Replacements in an antibody Fv against a TraR/DksA zinc finger protein

A helical histidine, flanked in the starting model by aromatic rings of the antibody, marked the site on the TraR/DksA C4-type zinc finger protein of an Omnitrophica bacterium. All structures and binding outcomes here were computed, and none was measured in an assay.

Target sequence: MTLTRAEKEEIKAAIEARIREIEASLPSLEDTAKPVEPDVSLGRLTRMDAMQIQQMQEANLQVARSNIERLHHSLQIIDTEQFGRCRYCKNMIGLERLKALPESTMCINCAEKFGR

Starting Fv: VH: QVQLQQSDAELVKPGASVKISCKASGYDFTSGFMHWAKQKPEQGLEWIGYIYPRSGYTKYNEKFKGKATLTADKSSSTAYMQLNSLTSEDSAVYFCKRIPKDHWGQGTTLTVSS VL: DIQMTQSPASLSVSVGETVTITCRASENIDGFLAWYQQKQGKSPQLLVYAASSLADGVPSRFSGSGSGTQYSLKINSLQSEDFGSYYCQHFDNPPETFGGGTRLEIK

Antibody residues carry the prefix H: (heavy) or L: (light) and are numbered sequentially along each chain; target residues have no prefix. The heavy chain faced the helical surface around that histidine, H72, while the light chain reached the loop residues T80, Q82, R87 and K90. Each mutant was compared with the parent sequence, the best design up to that point, and replaced it only if predicted to be better.

(1) L:G31->N left predicted binding essentially unchanged. The CDR-L1 glycine had hydrogen-bonded to Q82 through its backbone, whereas asparagine only grazed that residue. The added amide offered no evident advantage, and glycine was retained.

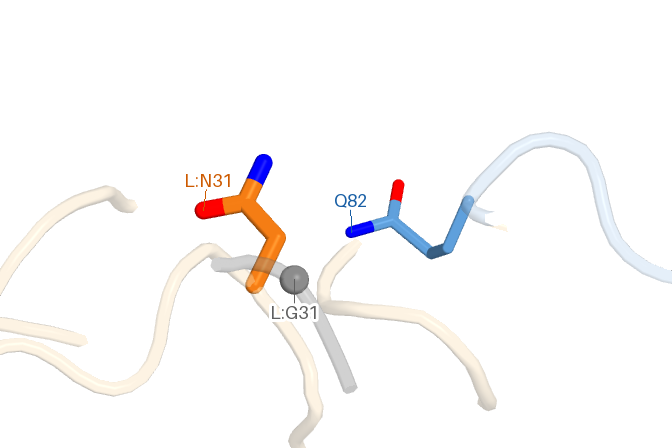
L:G31->N beside Q82, with the old side chain in gray, the new one in orange and target residues in blue. These views use one predicted model apiece and draw its polar contacts as dashes; the discussion ignores those that don't recur across predictions.

(2) L:D92->L was predicted to improve binding and was carried forward. The CDR-L3 aspartate had formed a salt bridge with R87, while leucine made only marginal contact with H73 and R87. The contacts did not explain the gain, although an exposed salt bridge may contribute little once the cost of shedding water is paid.

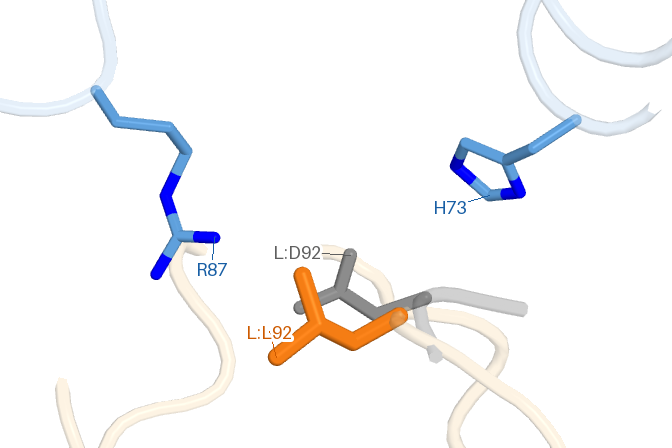
L:D92->L with H73 and R87.

(3) H:Y50->R/H:Y57->G caused a large predicted loss, and the complex could no longer be modelled with confidence. In CDR-H2, H:Y57 had rested against I68 and H72, and H:Y50 had lain at the fringe of H72 and Q76. Removing one ring and exchanging the other for a charge probably dismantled this surface, but the two effects could not be separated.

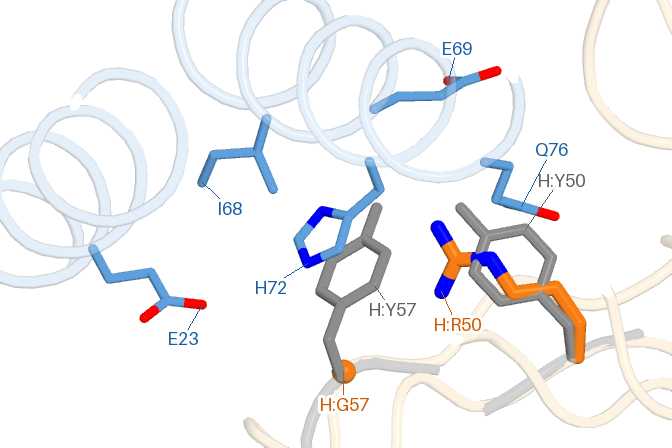
H:Y50->R/H:Y57->G overlaid on the parent pose, near I68, E69, H72 and Q76.

(4) With H:I99->G, the Fv was more likely to bind, by the model, and this mutant became the parent sequence. The CDR-H3 isoleucine had packed against Q76; glycine made no persistent target contact. Relief of crowding beside the polar glutamine, or greater backbone freedom, may have been responsible.

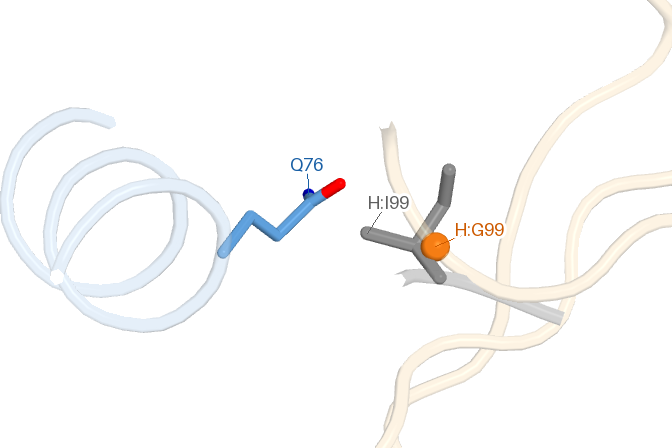
H:I99->G beside Q76.

(5) L:D30->T reduced predicted binding and was set aside. Salt bridges from this CDR-L1 position to R87 and K90 gave way to packing against both and a backbone hydrogen bond to Q82, while L:F91 lost its contact with Q82. In this parent, the new contacts apparently did not make up for those lost.

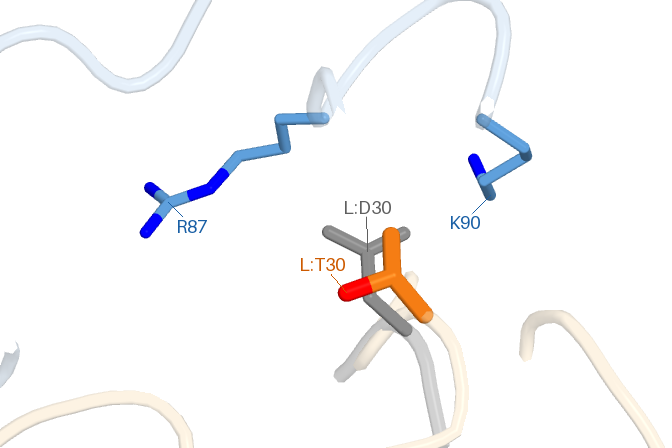
L:D30->T with R87 and K90.

(6) H:Y52->R/L:D30->T produced a predicted gain, and both replacements were adopted. In CDR-H2, arginine formed a salt bridge with E16 where tyrosine had made a hydrogen bond, keeping the H72 contact but not that with L75. L:T30 gave up the aspartate's salt bridges, lay against R87 and Y88, and hydrogen-bonded to K90 through its backbone. Elsewhere, H:Y50 gained packing and a hydrogen bond with H72, and H:Y57 a hydrogen bond with E69, while light-chain contacts with E69, I77 and Q82 were lost. Because threonine alone had been unfavorable, the gain appeared to require the arginine, whose charge suited E16.

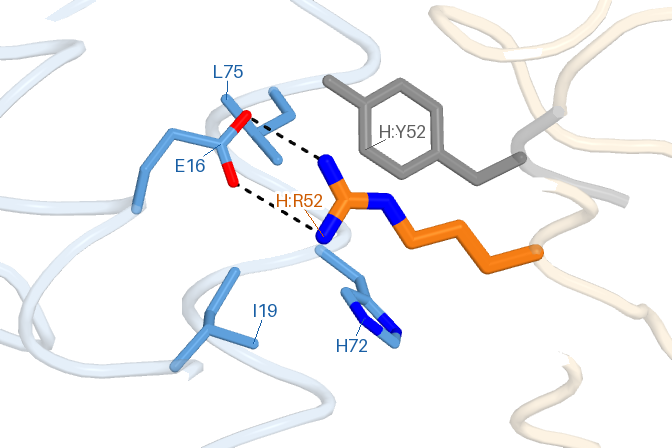
H:Y52->R with E16, I19, H72 and L75.

(7) H:F33->S/H:Y50->M was predicted to impair binding severely, leaving no reliable pose. H:F33 in CDR-H1 had covered H72, L75 and Q76, and H:Y50 had hydrogen-bonded to H72. Serine lacks the bulk of the first and methionine the hydroxyl of the second, so either could have contributed.

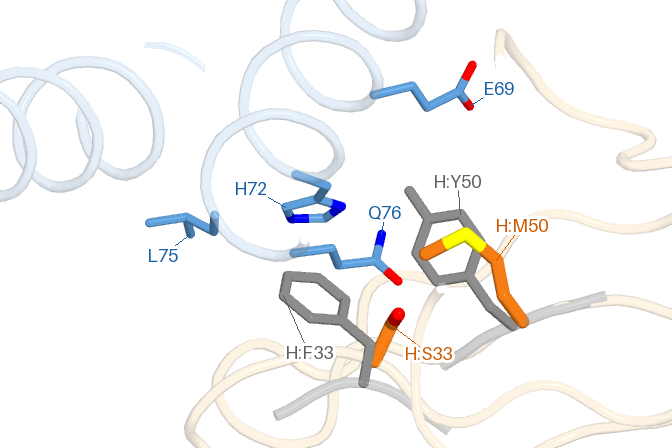
H:F33->S/H:Y50->M overlaid on the parent pose, near E69, H72, L75 and Q76.

(8) H:F33->T/L:F32->V was also predicted to be very harmful, and the binding mode became uncertain. Besides the heavy-chain ring over H72, L75 and Q76, it removed the CDR-L1 ring that lay against H73, Q82 and R87. Short, branched side chains presumably could not span these surfaces, though neither replacement was examined alone.

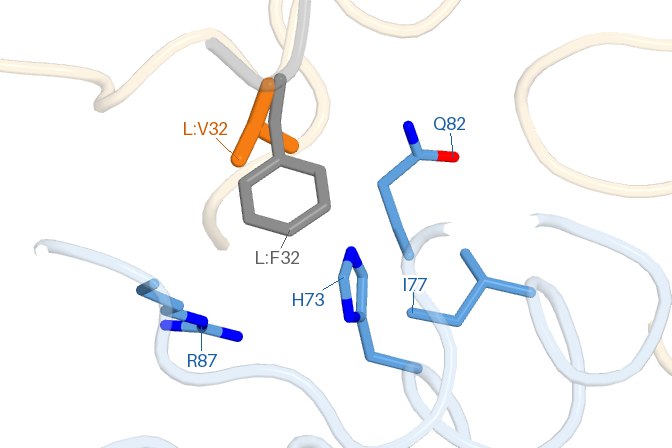
L:F32->V overlaid on the parent pose, near H73, I77, Q82 and R87.

(9) L:L92->Q made the Fv less likely to bind, by the model. Leucine, which by now packed against R87, gave way to a glutamine whose backbone hydrogen-bonded to H73. L:F32 gained contact with I77 and L:A50 a backbone hydrogen bond to Q82, but H:Y50 and H:R52 both disengaged from H72. Together with the earlier aspartate result, this suggested that position 92 favored a nonpolar side chain.

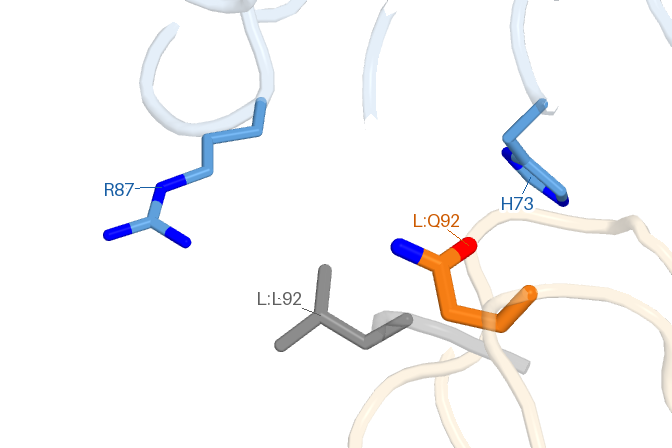
L:L92->Q with H73 and R87.

(10) After L:Y49->I, predicted binding was greatly reduced. This framework tyrosine had packed against T80, with which the shorter isoleucine kept no stable contact. New contacts appeared with Q76, I77 and Q82, but H:Y50 lost H72 and H:Y57 its hydrogen bond to E69. The tyrosine may therefore have helped to orient the whole Fv.

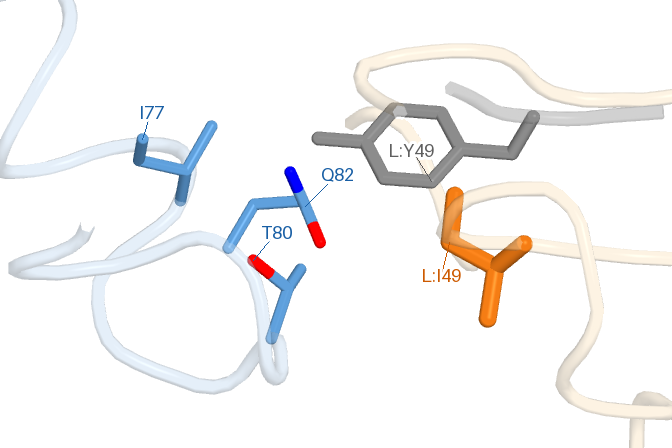
L:Y49->I with I77, T80 and Q82.

(11) H:Y57->Q led to a large predicted loss, with no dependable model of the complex. Tyrosine had lain across I68, E69 and H72 and hydrogen-bonded to E69. Glutamine can also donate a hydrogen bond, so the result pointed to the ring's breadth and reach as the important features.

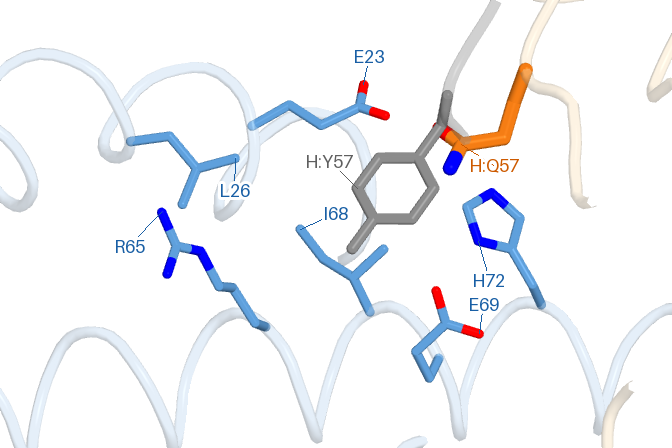
H:Y57->Q overlaid on the parent pose, near R65, I68, E69 and H72.

(12) L:L92->F was predicted to be harmless but brought no clear gain, so leucine stayed. Phenylalanine preserved the packing against R87 and added a backbone hydrogen bond to it. The position thus seemed to accept either an aliphatic or an aromatic hydrophobic group.

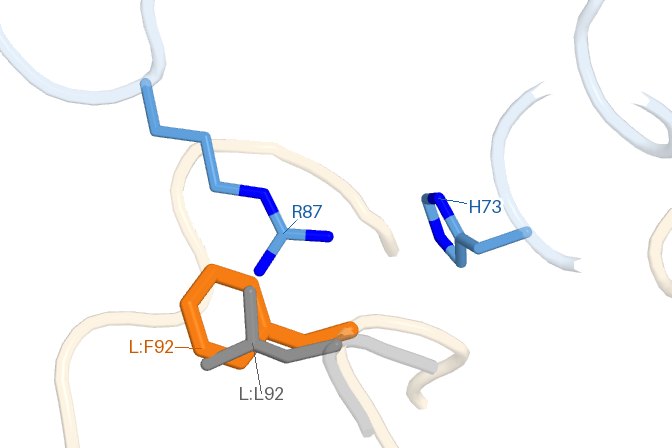
L:L92->F with H73 and R87.

(13) H:K59->R/L:A50->T improved predicted binding and became the parent sequence. Arginine in CDR-H2 kept the lysine's packing and salt bridge with E69, threonine in CDR-L2 kept the alanine's contact with Q82, and L:F32 regained I77. The broader guanidinium group or the larger threonine may have fitted more closely, but neither could be credited individually.

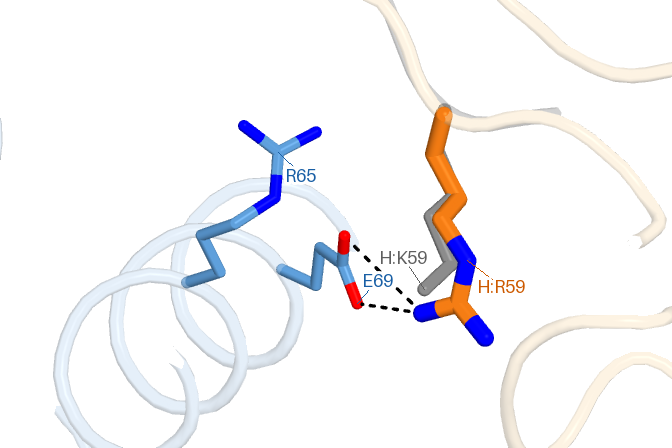
H:K59->R with R65 and E69.

(14) The reversion L:T30->D was predicted to impair binding strongly. Aspartate restored the salt bridges to R87 and K90 in place of threonine's contacts with R87, Y88 and K90. Contacts with Q76, I77 and T80 were gained, but H:Y50 and H:R52 lost their hold on H72. The preference seen in mutant 5 had reversed, suggesting that, with H:R52 and the later replacements present, these salt bridges favored a pose less suited to the heavy chain.

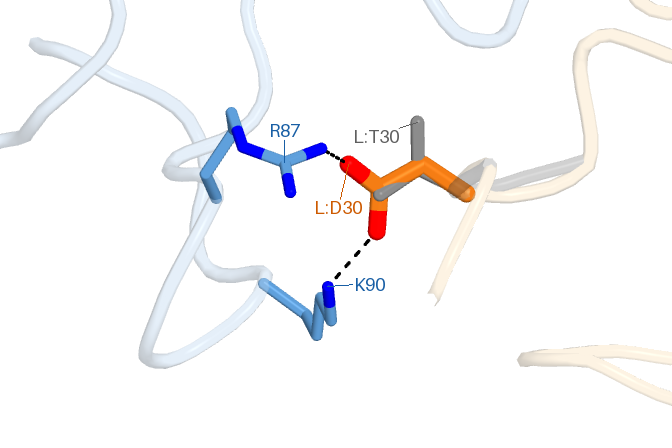
L:T30->D with R87 and K90, the parent overlaid on the mutant pose.

(15) H:Y50->E/H:R59->Y left the Fv far less likely to bind, by the model, and without a credible pose. The pair removed both the ring that hydrogen-bonded to H72 and the positive charge paired with E69. A new carboxylate near the acidic E69 may have added repulsion, although the individual effects were unresolved.

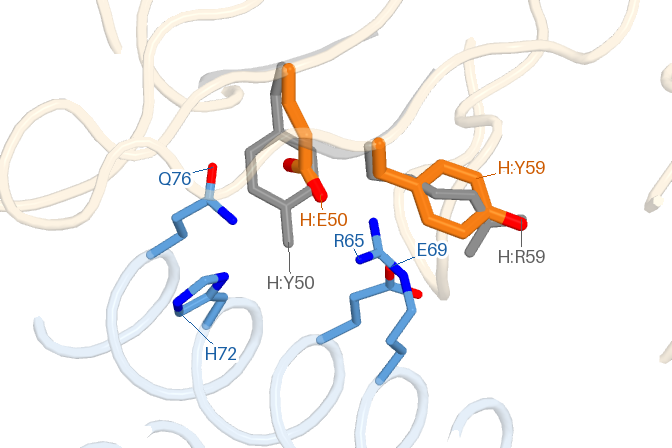
H:Y50->E/H:R59->Y overlaid on the parent pose, near R65, E69, H72 and Q76.

(16) For H:H35->L/H:S55->K, the predicted loss was large and no trustworthy pose emerged. H:H35 in CDR-H1 had hydrogen-bonded to Q76, and H:S55 in CDR-H2 to E23. Leucine cannot make such a side-chain bond, and lysine, despite a charge complementary to E23, may have been too long. Either could have accounted for the result.

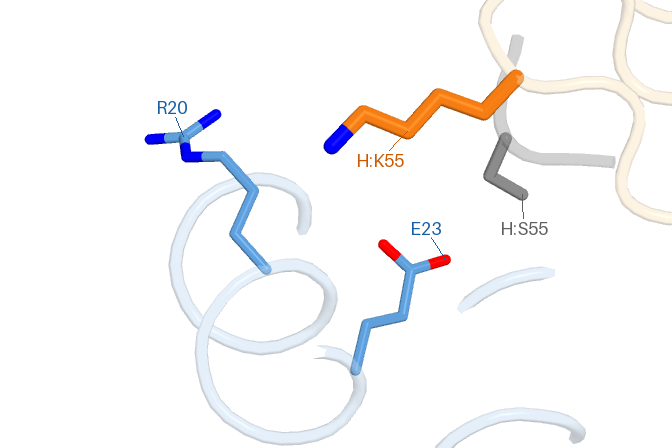
H:S55->K with R20 and E23.

(17) H:S55->Y alone sharply reduced predicted binding, again leaving the pose undefined. Tyrosine retained a hydroxyl but carried it much farther from the backbone than the serine that had bonded to E23. The space there probably suited only a small residue, consistent with the preceding mutant.

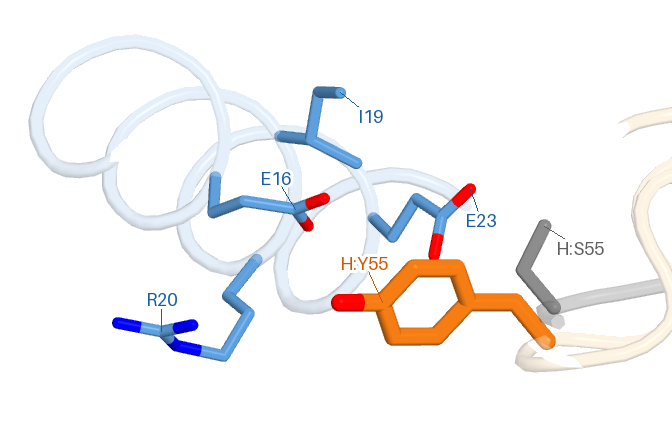
H:S55->Y with E16, I19, R20 and E23.

(18) L:Y49->H/L:T50->S was predicted to be highly harmful. Histidine did not maintain the tyrosine's contact with T80, and serine only brushed T80, E81 and Q82 where threonine had packed against Q82. Contacts formed with H73, Q76 and I77, but H:Y50 and H:R52 again left H72. The pattern resembled mutant 10, consistent with a need for tyrosine at L:49, though serine may have contributed.

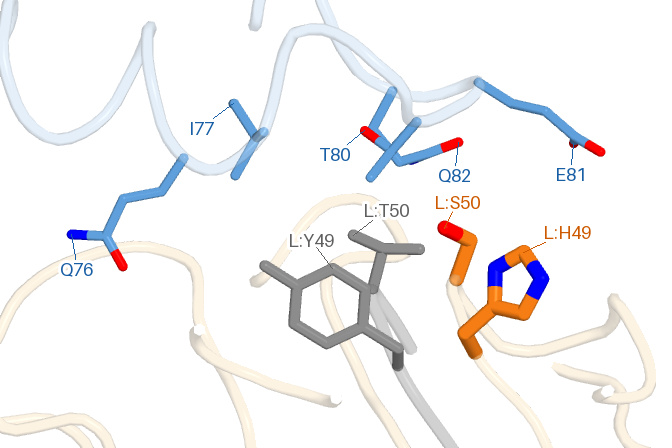
L:Y49->H/L:T50->S with Q76, I77, T80, E81 and Q82.

The best design was mutant 13, which carried H:Y52->R/H:K59->R/H:I99->G/L:D30->T/L:D92->L/L:A50->T. It had a confidently modelled interface and was predicted to be far more likely to bind than the starting Fv.

Final Fv: VH: QVQLQQSDAELVKPGASVKISCKASGYDFTSGFMHWAKQKPEQGLEWIGYIRPRSGYTRYNEKFKGKATLTADKSSSTAYMQLNSLTSEDSAVYFCKRGPKDHWGQGTTLTVSS VL: DIQMTQSPASLSVSVGETVTITCRASENITGFLAWYQQKQGKSPQLLVYTASSLADGVPSRFSGSGSGTQYSLKINSLQSEDFGSYYCQHFLNPPETFGGGTRLEIK

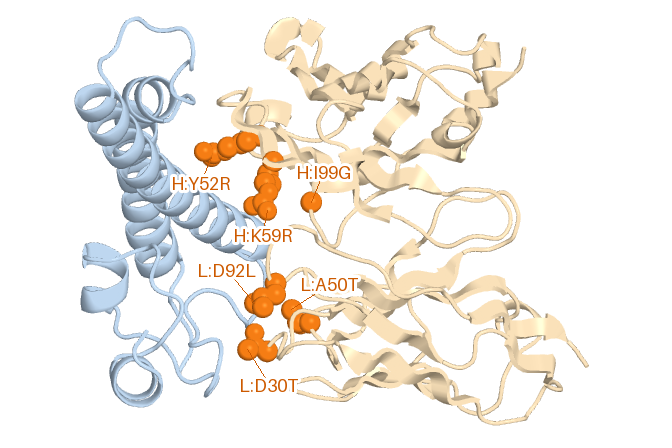
The final complex, with the target in pale blue, the Fv in pale orange and the side chains that differ from the start as orange spheres.

Overall, the predictions favored an aromatic surface around H72, formed by H:F33, H:Y50 and H:Y57, although only H:Y57 was replaced on its own. Around it, they favored positive charges facing E16 (H:R52, beside the unvaried H:R54) and E69 (H:R59), a small hydrogen-bonding residue at H:55 facing E23, and glycine over isoleucine at H:99. H:H35 supplied a hydrogen bond to Q76 and L:F32 spanned H73, I77, Q82 and R87, but both were varied only in pairs.

On the loop side, the preferred residues were tyrosine at L:49 against T80, leucine or phenylalanine at L:92 against R87 and, in the final background, threonine at L:30. The predictions argued against shrinking the interface aromatics, adding bulk at H:55, or assuming that the basic R87 and K90 needed acidic partners. New contacts elsewhere did not compensate in any mutant that loosened the heavy chain's hold on H72.